Reading a nanobody interface on an Rrf2 family regulator

The target is an Rrf2 family transcriptional regulator from Ignavibacteriota: MASFFSKKCEYGLQAVIYLASKQENRLCSAKEISEELNIPKEFISKILQDLTDKGIIFSRKGRDGGFKLAINADEIKLIDIIKAVDGLDIFKRCILGFHNCKNFKKCFLQDEWQNILNQTYNMLSNETVGNFRERIYHT

The starting binder is a nanobody: DVQLQESGGGLVQAGGSLRLSCAASGSISSLDAIGWWRQAPGKEREFVARISRDGSTRLADSVKGRFTISIDSAENTLALQMNRLKPEDTAVYYCFAVDDSSYWGQGTQVTVSS

Predicted structure:
Amino acid sequence: MASFFSKKCEYGLQAVIYLASKQENRLCSAKEISEELNIPKEFISKILQDLTDKGIIFSRKGRDGGFKLAINADEIKLIDIIKAVDGLDIFKRCILGFHNCKNFKKCFLQDEWQNILNQTYNMLSNETVGNFRERIYHT
Amino acid sequence: DVQLQESGGGLVQAGGSLRLSCAASGSISSLDAIGWWRQAPGKEREFVARISRDGSTRLADSVKGRFTISIDSAENTLALQMNRLKPEDTAVYYCFAVDDSSYWGQGTQVTVSS
């Protein structure tokens, strides 16, 4: 089954939701996050850096360092995470993979696809990380 | 509980400069980080810049080379120096701070006319 989101986006969403599940917004090391989410440490470290660069999470250096949310979980929209990790080009992409579908004469399939992409964007813009914090029953 | 108060916003012509300040009710040195977000009308909020307790800075790609973030320890204020301003920089600028919680100021309007 092909995923709509890249693996990087999927892992970024999981990482932020994981951090949101921690009481009192405690710091979590990249090693802890890697082990708990079963994501290779090199991969998750890059994702955590991107999230830090975009202001969604905060990092502290040193032995007792790690990562935590920089914004209250109820204020982090799911779309914010996707934008931070991959950008928003996925919501503008041609269904057939061409760089610029507007160079083709009318493509009815692309019009229908764009409606689906717009609805997906709106859904993600209206959902927050806080909504999923209570739904992580396995953690 | 940390209270944050922004100042320095206003109207400026494109290409001009503006300096924002943020005063904190507690010592800025005790925070994990302090910085700026902005929100243009009809757009989602956007991270602008942050300075961490260890002195490291982070700026968004859209403002690198034009904006500088700094702390005045003597006055206990955060500053954002904004140079070569563009109409796209028009937004409400919010001071934010992080320790065990997150804190936001009320915002200051910056308007860049063409």

The site includes the target's helical T52 to K54, the adjoining G55, strand residues F58, R60 and K68, and a loop carrying A70 to N72. The binder meets it with all three CDR loops and several framework residues. Numbering runs sequentially along each chain and follows no antibody scheme.

Every structure and binding outcome here is computed, not measured. Each variant is built on and compared with the reference, the best design so far.

Is binding tighter or looser after D54->G/R58->Y/V98->A/S102->R? Prediction: much looser. The binder gives up R58's salt bridge to the target's D53, shrinks V98 against the target's A70, and puts a long cation where S102 meets the target's I71 and N72. Binder D54 has no stable contact to lose. The variant cannot be placed reliably, so the cause stays open.

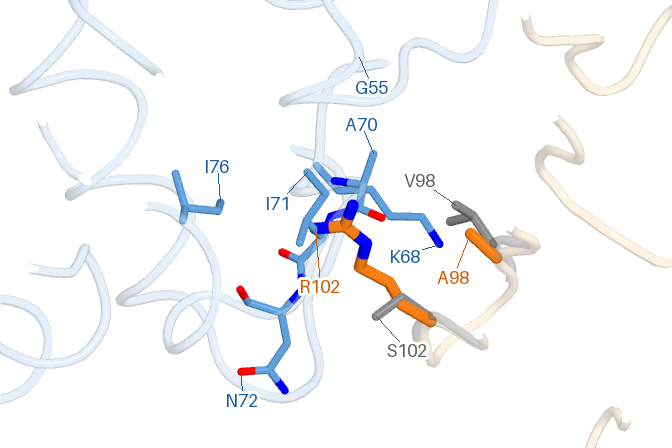
S102->R and V98->A, overlaid on the reference pose near target A70, I71 and N72, with old side chains gray, new ones orange and target residues blue. The close-ups each come from a single predicted structure, whose polar contacts are dashed; a bond that most other predictions lack is treated as absent in the text.

True or false: would A33->S/R53->K/V98->I/D100->N outperform the reference? Prediction: false, it falls far short. The replacements look conservative, but binder A33 and V98 lie against the target's F58 and A70, where added polarity or bulk may fit poorly. Position 53 stays positive near the target's R60, and D100 only grazes the target. No dependable pose emerges to test these ideas.

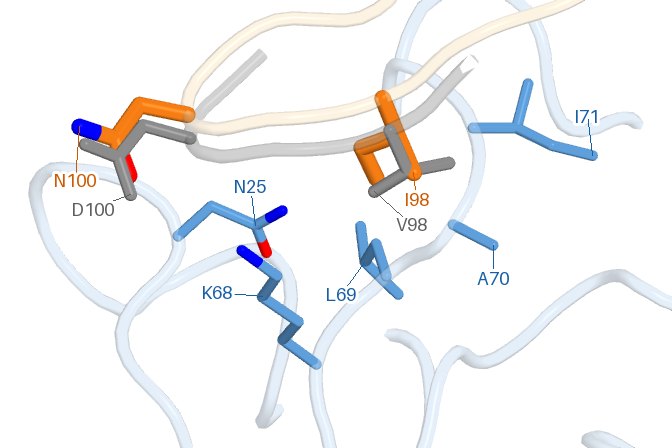
V98->I and D100->N near target N25, K68 and A70.

How does S52->Y/R58->A/D99->S/S101->N affect affinity? Prediction: it decreases sharply. Binder position 58 loses its means of pairing with the target's D53, and a large ring replaces S52 beside the target's F58. Binder D99 bonds through its backbone, which serine retains, and S101 has no lasting contact. The new arrangement is too uncertain to single out a cause.

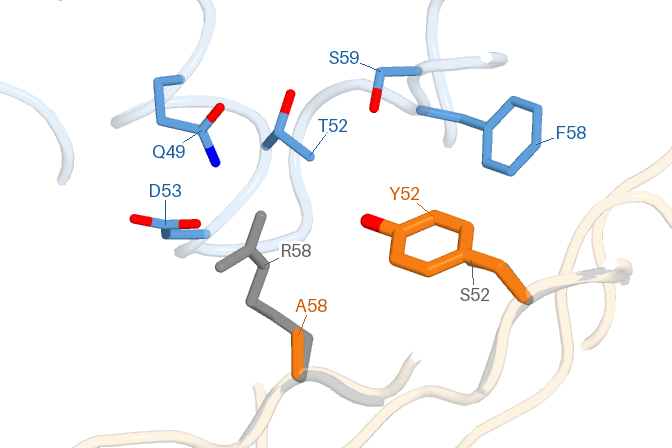
R58->A and S52->Y, overlaid on the reference pose near target D53 and F58.

Would dropping S30->D/R58->L/D100->Q mean missing a better binder? Prediction: yes, it binds far better. In CDR2, L58 trades the salt bridge for close contact with the target's T52 and D53, and R50 gains a hydrogen bond to the backbone of target I57. Binder Q100 brushes the target's E24, N25 and K68, while D30 stays out of contact. Leucine may cover this helix better than a flexible arginine, though its share of the gain is not isolated. This variant becomes the reference.

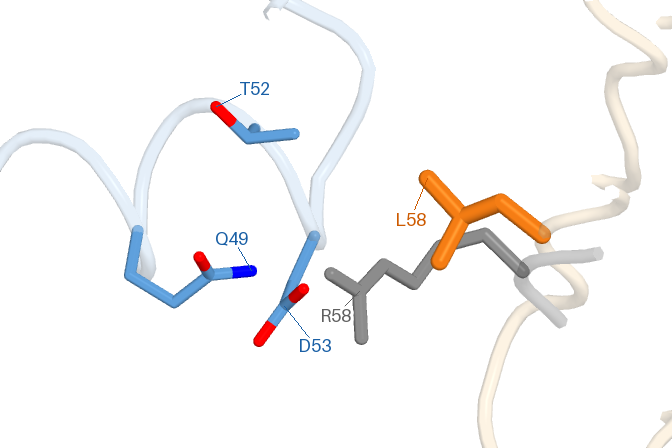
R58->L beside target Q49, T52 and D53.

Does R50->Q/L58->N/V98->Y/S102->H tighten or loosen binding? Prediction: it loosens it greatly. All four binder positions touch the target, and S102 now hydrogen-bonds to both the backbone and side chain of the target's N72. Rings at 98 and 102 could crowd that loop, while position 58 turns polar and R50 is lost. These are only possibilities, as the model settles on no clear pose.

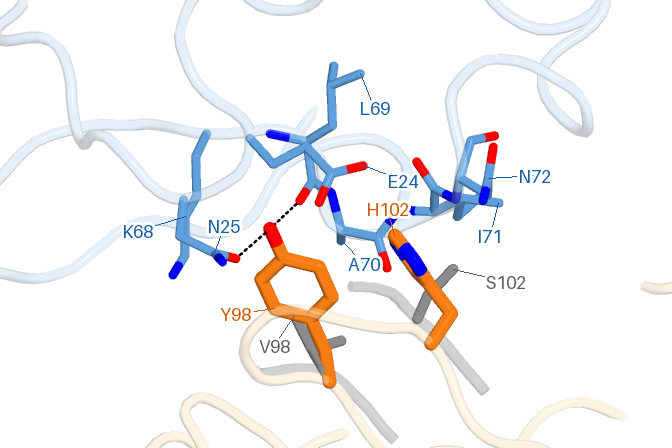
S102->H and V98->Y near target A70, I71 and N72.

Is it true that S101->N would beat the reference? Prediction: no, it underperforms. In this reference, the binder's S101 hydrogen-bonds to the target's N72, whereas asparagine holds no stable contact. Losing that bond is the likely cost.

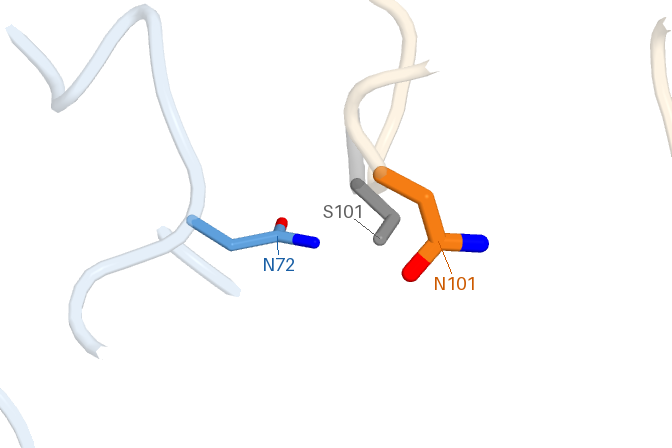
S101->N beside target N72.

What does R50->K/S101->A/S102->R do to affinity? Prediction: affinity falls steeply. Both CDR3 serines lose their hydroxyls beside the target's N72, and lysine offers fewer hydrogen-bonding options than R50, which reaches the target's backbone. Any of these could matter, and no trustworthy pose is available to tell them apart.

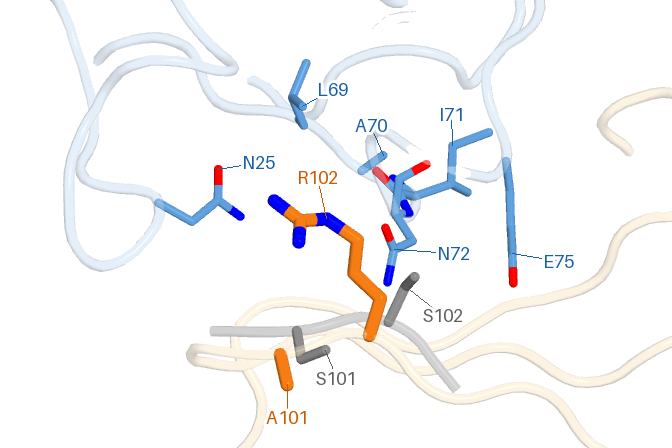
S102->R and S101->A near target I71, N72 and E75.

If S52->F/L58->Y/S102->V were left out, would a better binder be lost? Prediction: no, binding declines severely. Valine is fairly small but cannot reproduce the side-chain hydrogen bonding of binder S102 at the target's N72. Two rings also enter CDR2, near the target's T52 and F58. The variant's placement is unresolved, so blame cannot be assigned.

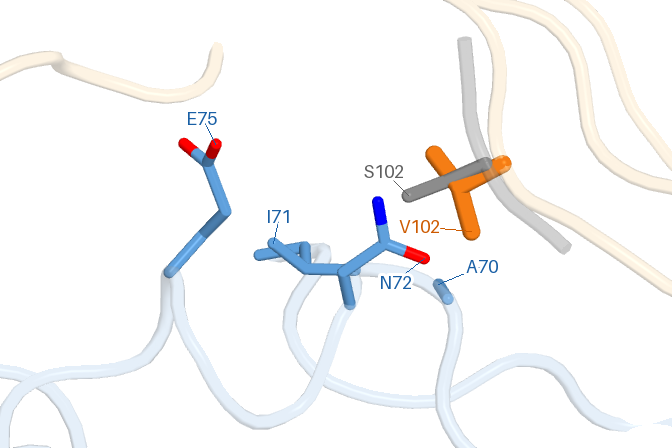
S102->V beside target A70, I71 and N72.

Tighter or looser after F96->I? Prediction: tighter. The binder's phenylalanine just reaches the target's A70, while isoleucine lightly touches both A70 and I71. Binder R50 also gains a hydrogen bond to the backbone of target G55. The smaller, branched side chain may let the surfaces settle together, although the direct contacts change little. I96 joins the reference.

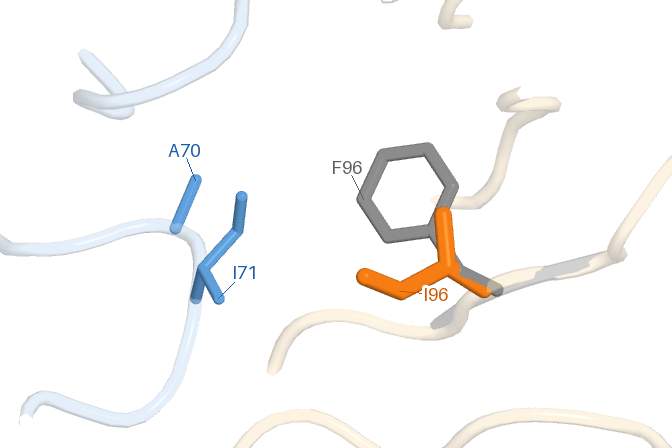
F96->I near target A70 and I71.

True or false: does S102->Q improve on the reference? Prediction: false, and by a wide margin. Glutamine still hydrogen-bonds to the target's backbone, at L69 and N72, and lies against A70, I71 and N72. However, serine's bond to the N72 side chain disappears, as does the bond from binder R50 to target G55. The longer residue probably disturbs the fit, and here the loss traces to position 102 alone.

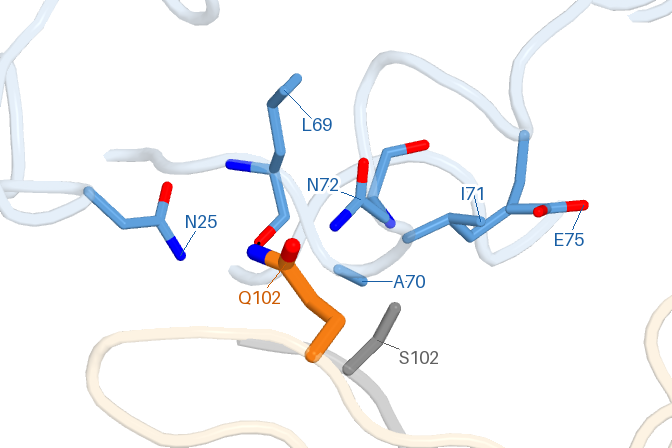
S102->Q among target L69, A70, I71 and N72.

How does affinity respond to S101->N on the present reference? Prediction: there is no discernible effect. Binder S101 now only skims the target's N72, and asparagine does the same. The earlier penalty apparently depends on serine having a hydrogen bond to lose. The reference keeps serine.

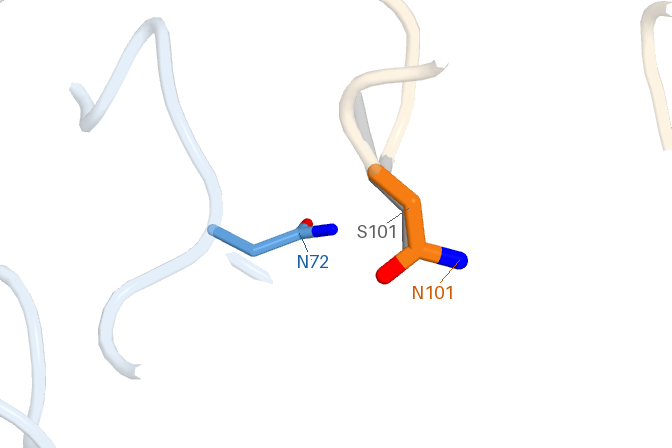
S101->N near target N72.

Would skipping A33->L/V98->Y/S102->Y pass over a better binder? Prediction: no, it binds far worse. Each replacement enlarges a binder residue already in contact, at the target's F58, A70 and I71 respectively. Crowding is a reasonable guess, but the model finds no convincing way to seat this variant.

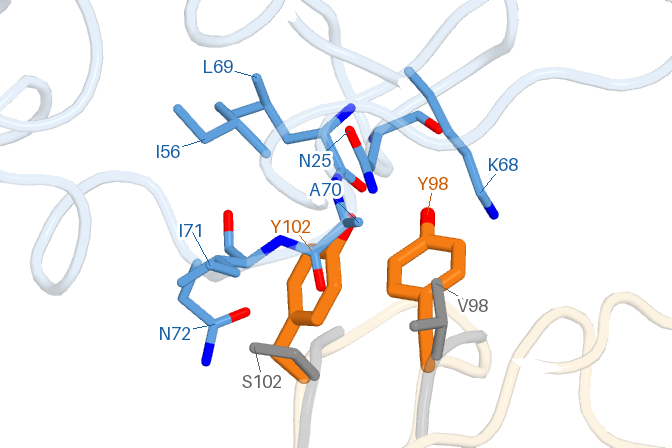
S102->Y and V98->Y, overlaid on the reference pose near target A70, I71 and N72.

Is binding tighter or looser with T57->I? Prediction: neither, really. Binder position 57 makes no sustained contact as threonine or isoleucine, which probably explains why exchanging a hydroxyl for hydrocarbon matters so little. The reference is unchanged.

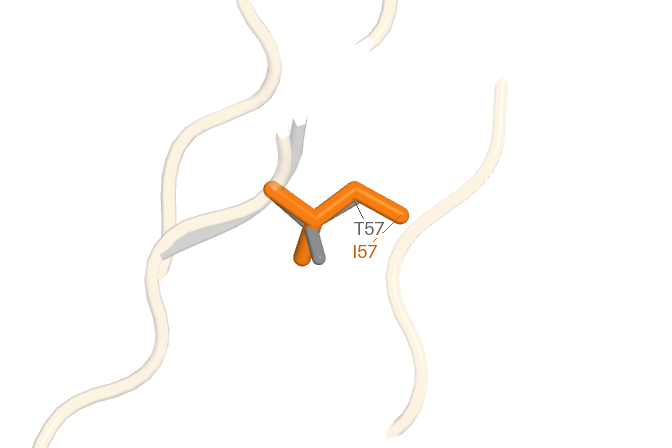
T57->I, with no target residue close enough to draw.

Is it true that R50->Y/T57->I/D99->A/S101->N would outperform the reference? Prediction: yes, it would. Binder Y50 keeps the hydrogen bond to the backbone of target G55, gives up the one to target I57, and rests against G55 and A70. Glycine has no side chain, so it leaves room for a ring. Binder A99 retains the backbone bond to the target's K68.

Elsewhere, binder F47 gains contact with target D53, and binder Q100 settles against target E24 and bonds through its backbone to N25. The salt bridge from binder R45 to target D80 is lost. Since the replacements at 57 and 101 are each neutral alone, Y50 and A99 are the likelier contributors. All four enter the reference.

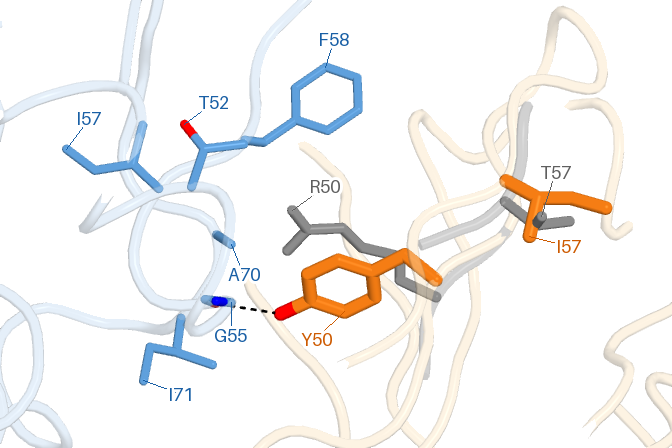
R50->Y and T57->I, with target G55, F58 and A70.

What effect does Y50->R/L58->K/I96->F/Q100->D have on affinity? Prediction: affinity decreases. Salt bridges form from binder K58 to target D53 and from binder R45 to target D80. Yet the ring contact with the target's G55 and A70 goes, as R50 bonds to the backbone of target T52 instead. Binder D100 only grazes the target's N25, F96 no longer reaches I71, and F47 leaves D53. The charge pairs seem not to repay the lost surface contact.

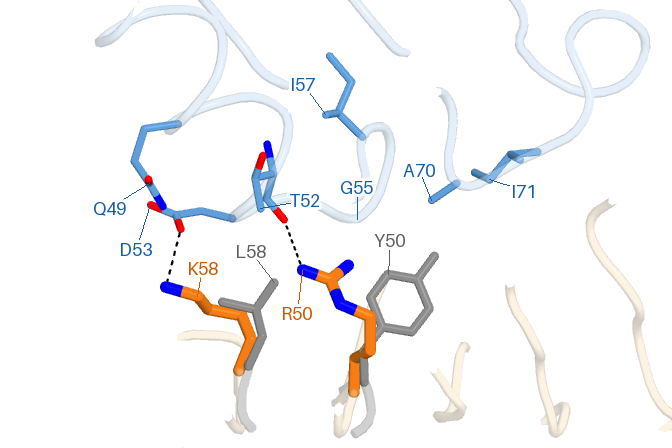
Y50->R and L58->K near target T52, D53, G55 and A70.

Would discarding S52->Y/L58->I/Q100->G cost us a better binder? Prediction: no, binding drops markedly. Binder Y52 gains contact with the target's F58, and the salt bridge from binder R45 returns. However, binder I58 sits against target D53 instead of T52, and G100 loses glutamine's hold on the target's E24 and N25. Glycine may also make CDR3 more flexible, though the three effects cannot be separated.

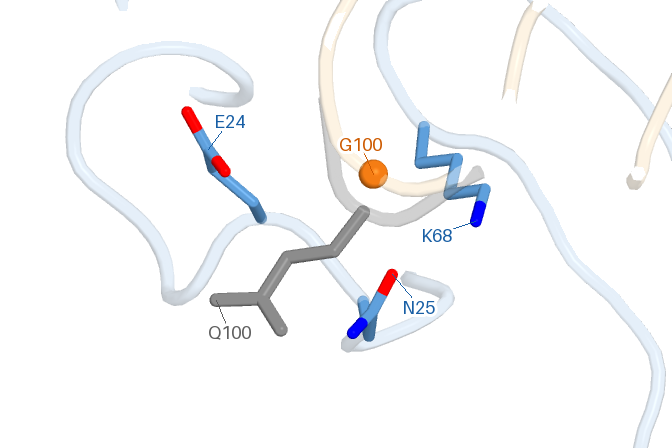
Q100->G near target E24, N25 and K68.

Does Y50->V/S52->Y/L58->F make binding tighter or looser? Prediction: much looser. Valine lacks the ring and hydroxyl that binder Y50 presents to the target's G55, while positions 52 and 58 both grow. CDR2 may no longer match the target's surface, but the pose is too uncertain to say.

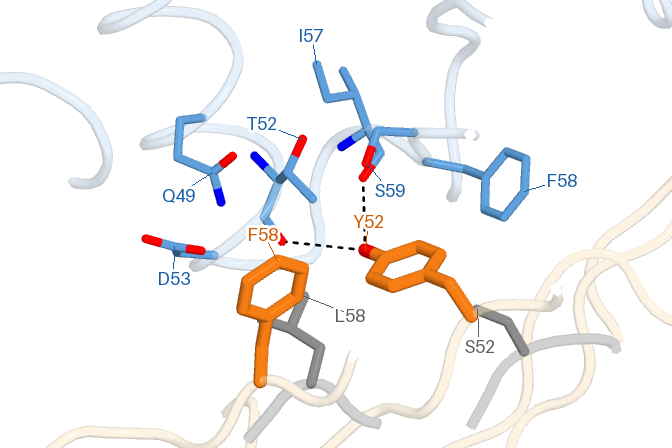
S52->Y and L58->F near target T52, D53 and F58.

The best design overall carries S30->D/R50->Y/T57->I/R58->L/F96->I/D99->A/Q100 in place of D100, along with S101->N. It is predicted to bind far better than the start, with a confidently modelled interface: DVQLQESGGGLVQAGGSLRLSCAASGSISDLDAIGWWRQAPGKEREFVAYISRDGSILLADSVKGRFTISIDSAENTLALQMNRLKPEDTAVYYCIAVAQNSYWGQGTQVTVSS

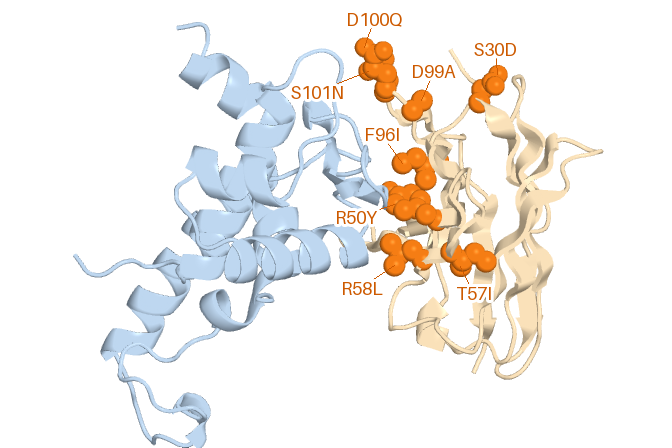
The final complex, with the target pale blue, the binder pale orange and side chains that differ from the start as orange spheres.

For this target, the predictions favor close, largely nonpolar contact around its G55, F58, A70 and I71, with well-placed hydrogen bonds. The binder supplies this through framework W37, F47 and W104, small A33 and V98, and an aliphatic residue at 96. The best model adds tyrosine at 50 over the target's G55, leucine at 58 against its T52, and glutamine at 100 beside its E24 and N25. Binder D32 pairs with the target's R60 and K68 in both the starting and final designs, though it is never varied.

The clearest predicted preference is for a small hydroxyl side chain, serine, at binder position 102, facing the target's N72. Binder position 57 tolerates isoleucine, and 101 accepts asparagine when serine has no bond to lose. The predictions discourage larger residues at 102 and, less certainly because they only occur in combinations, rings at 52, 58 or 98. They also caution against giving up snug contact merely to gain a salt bridge.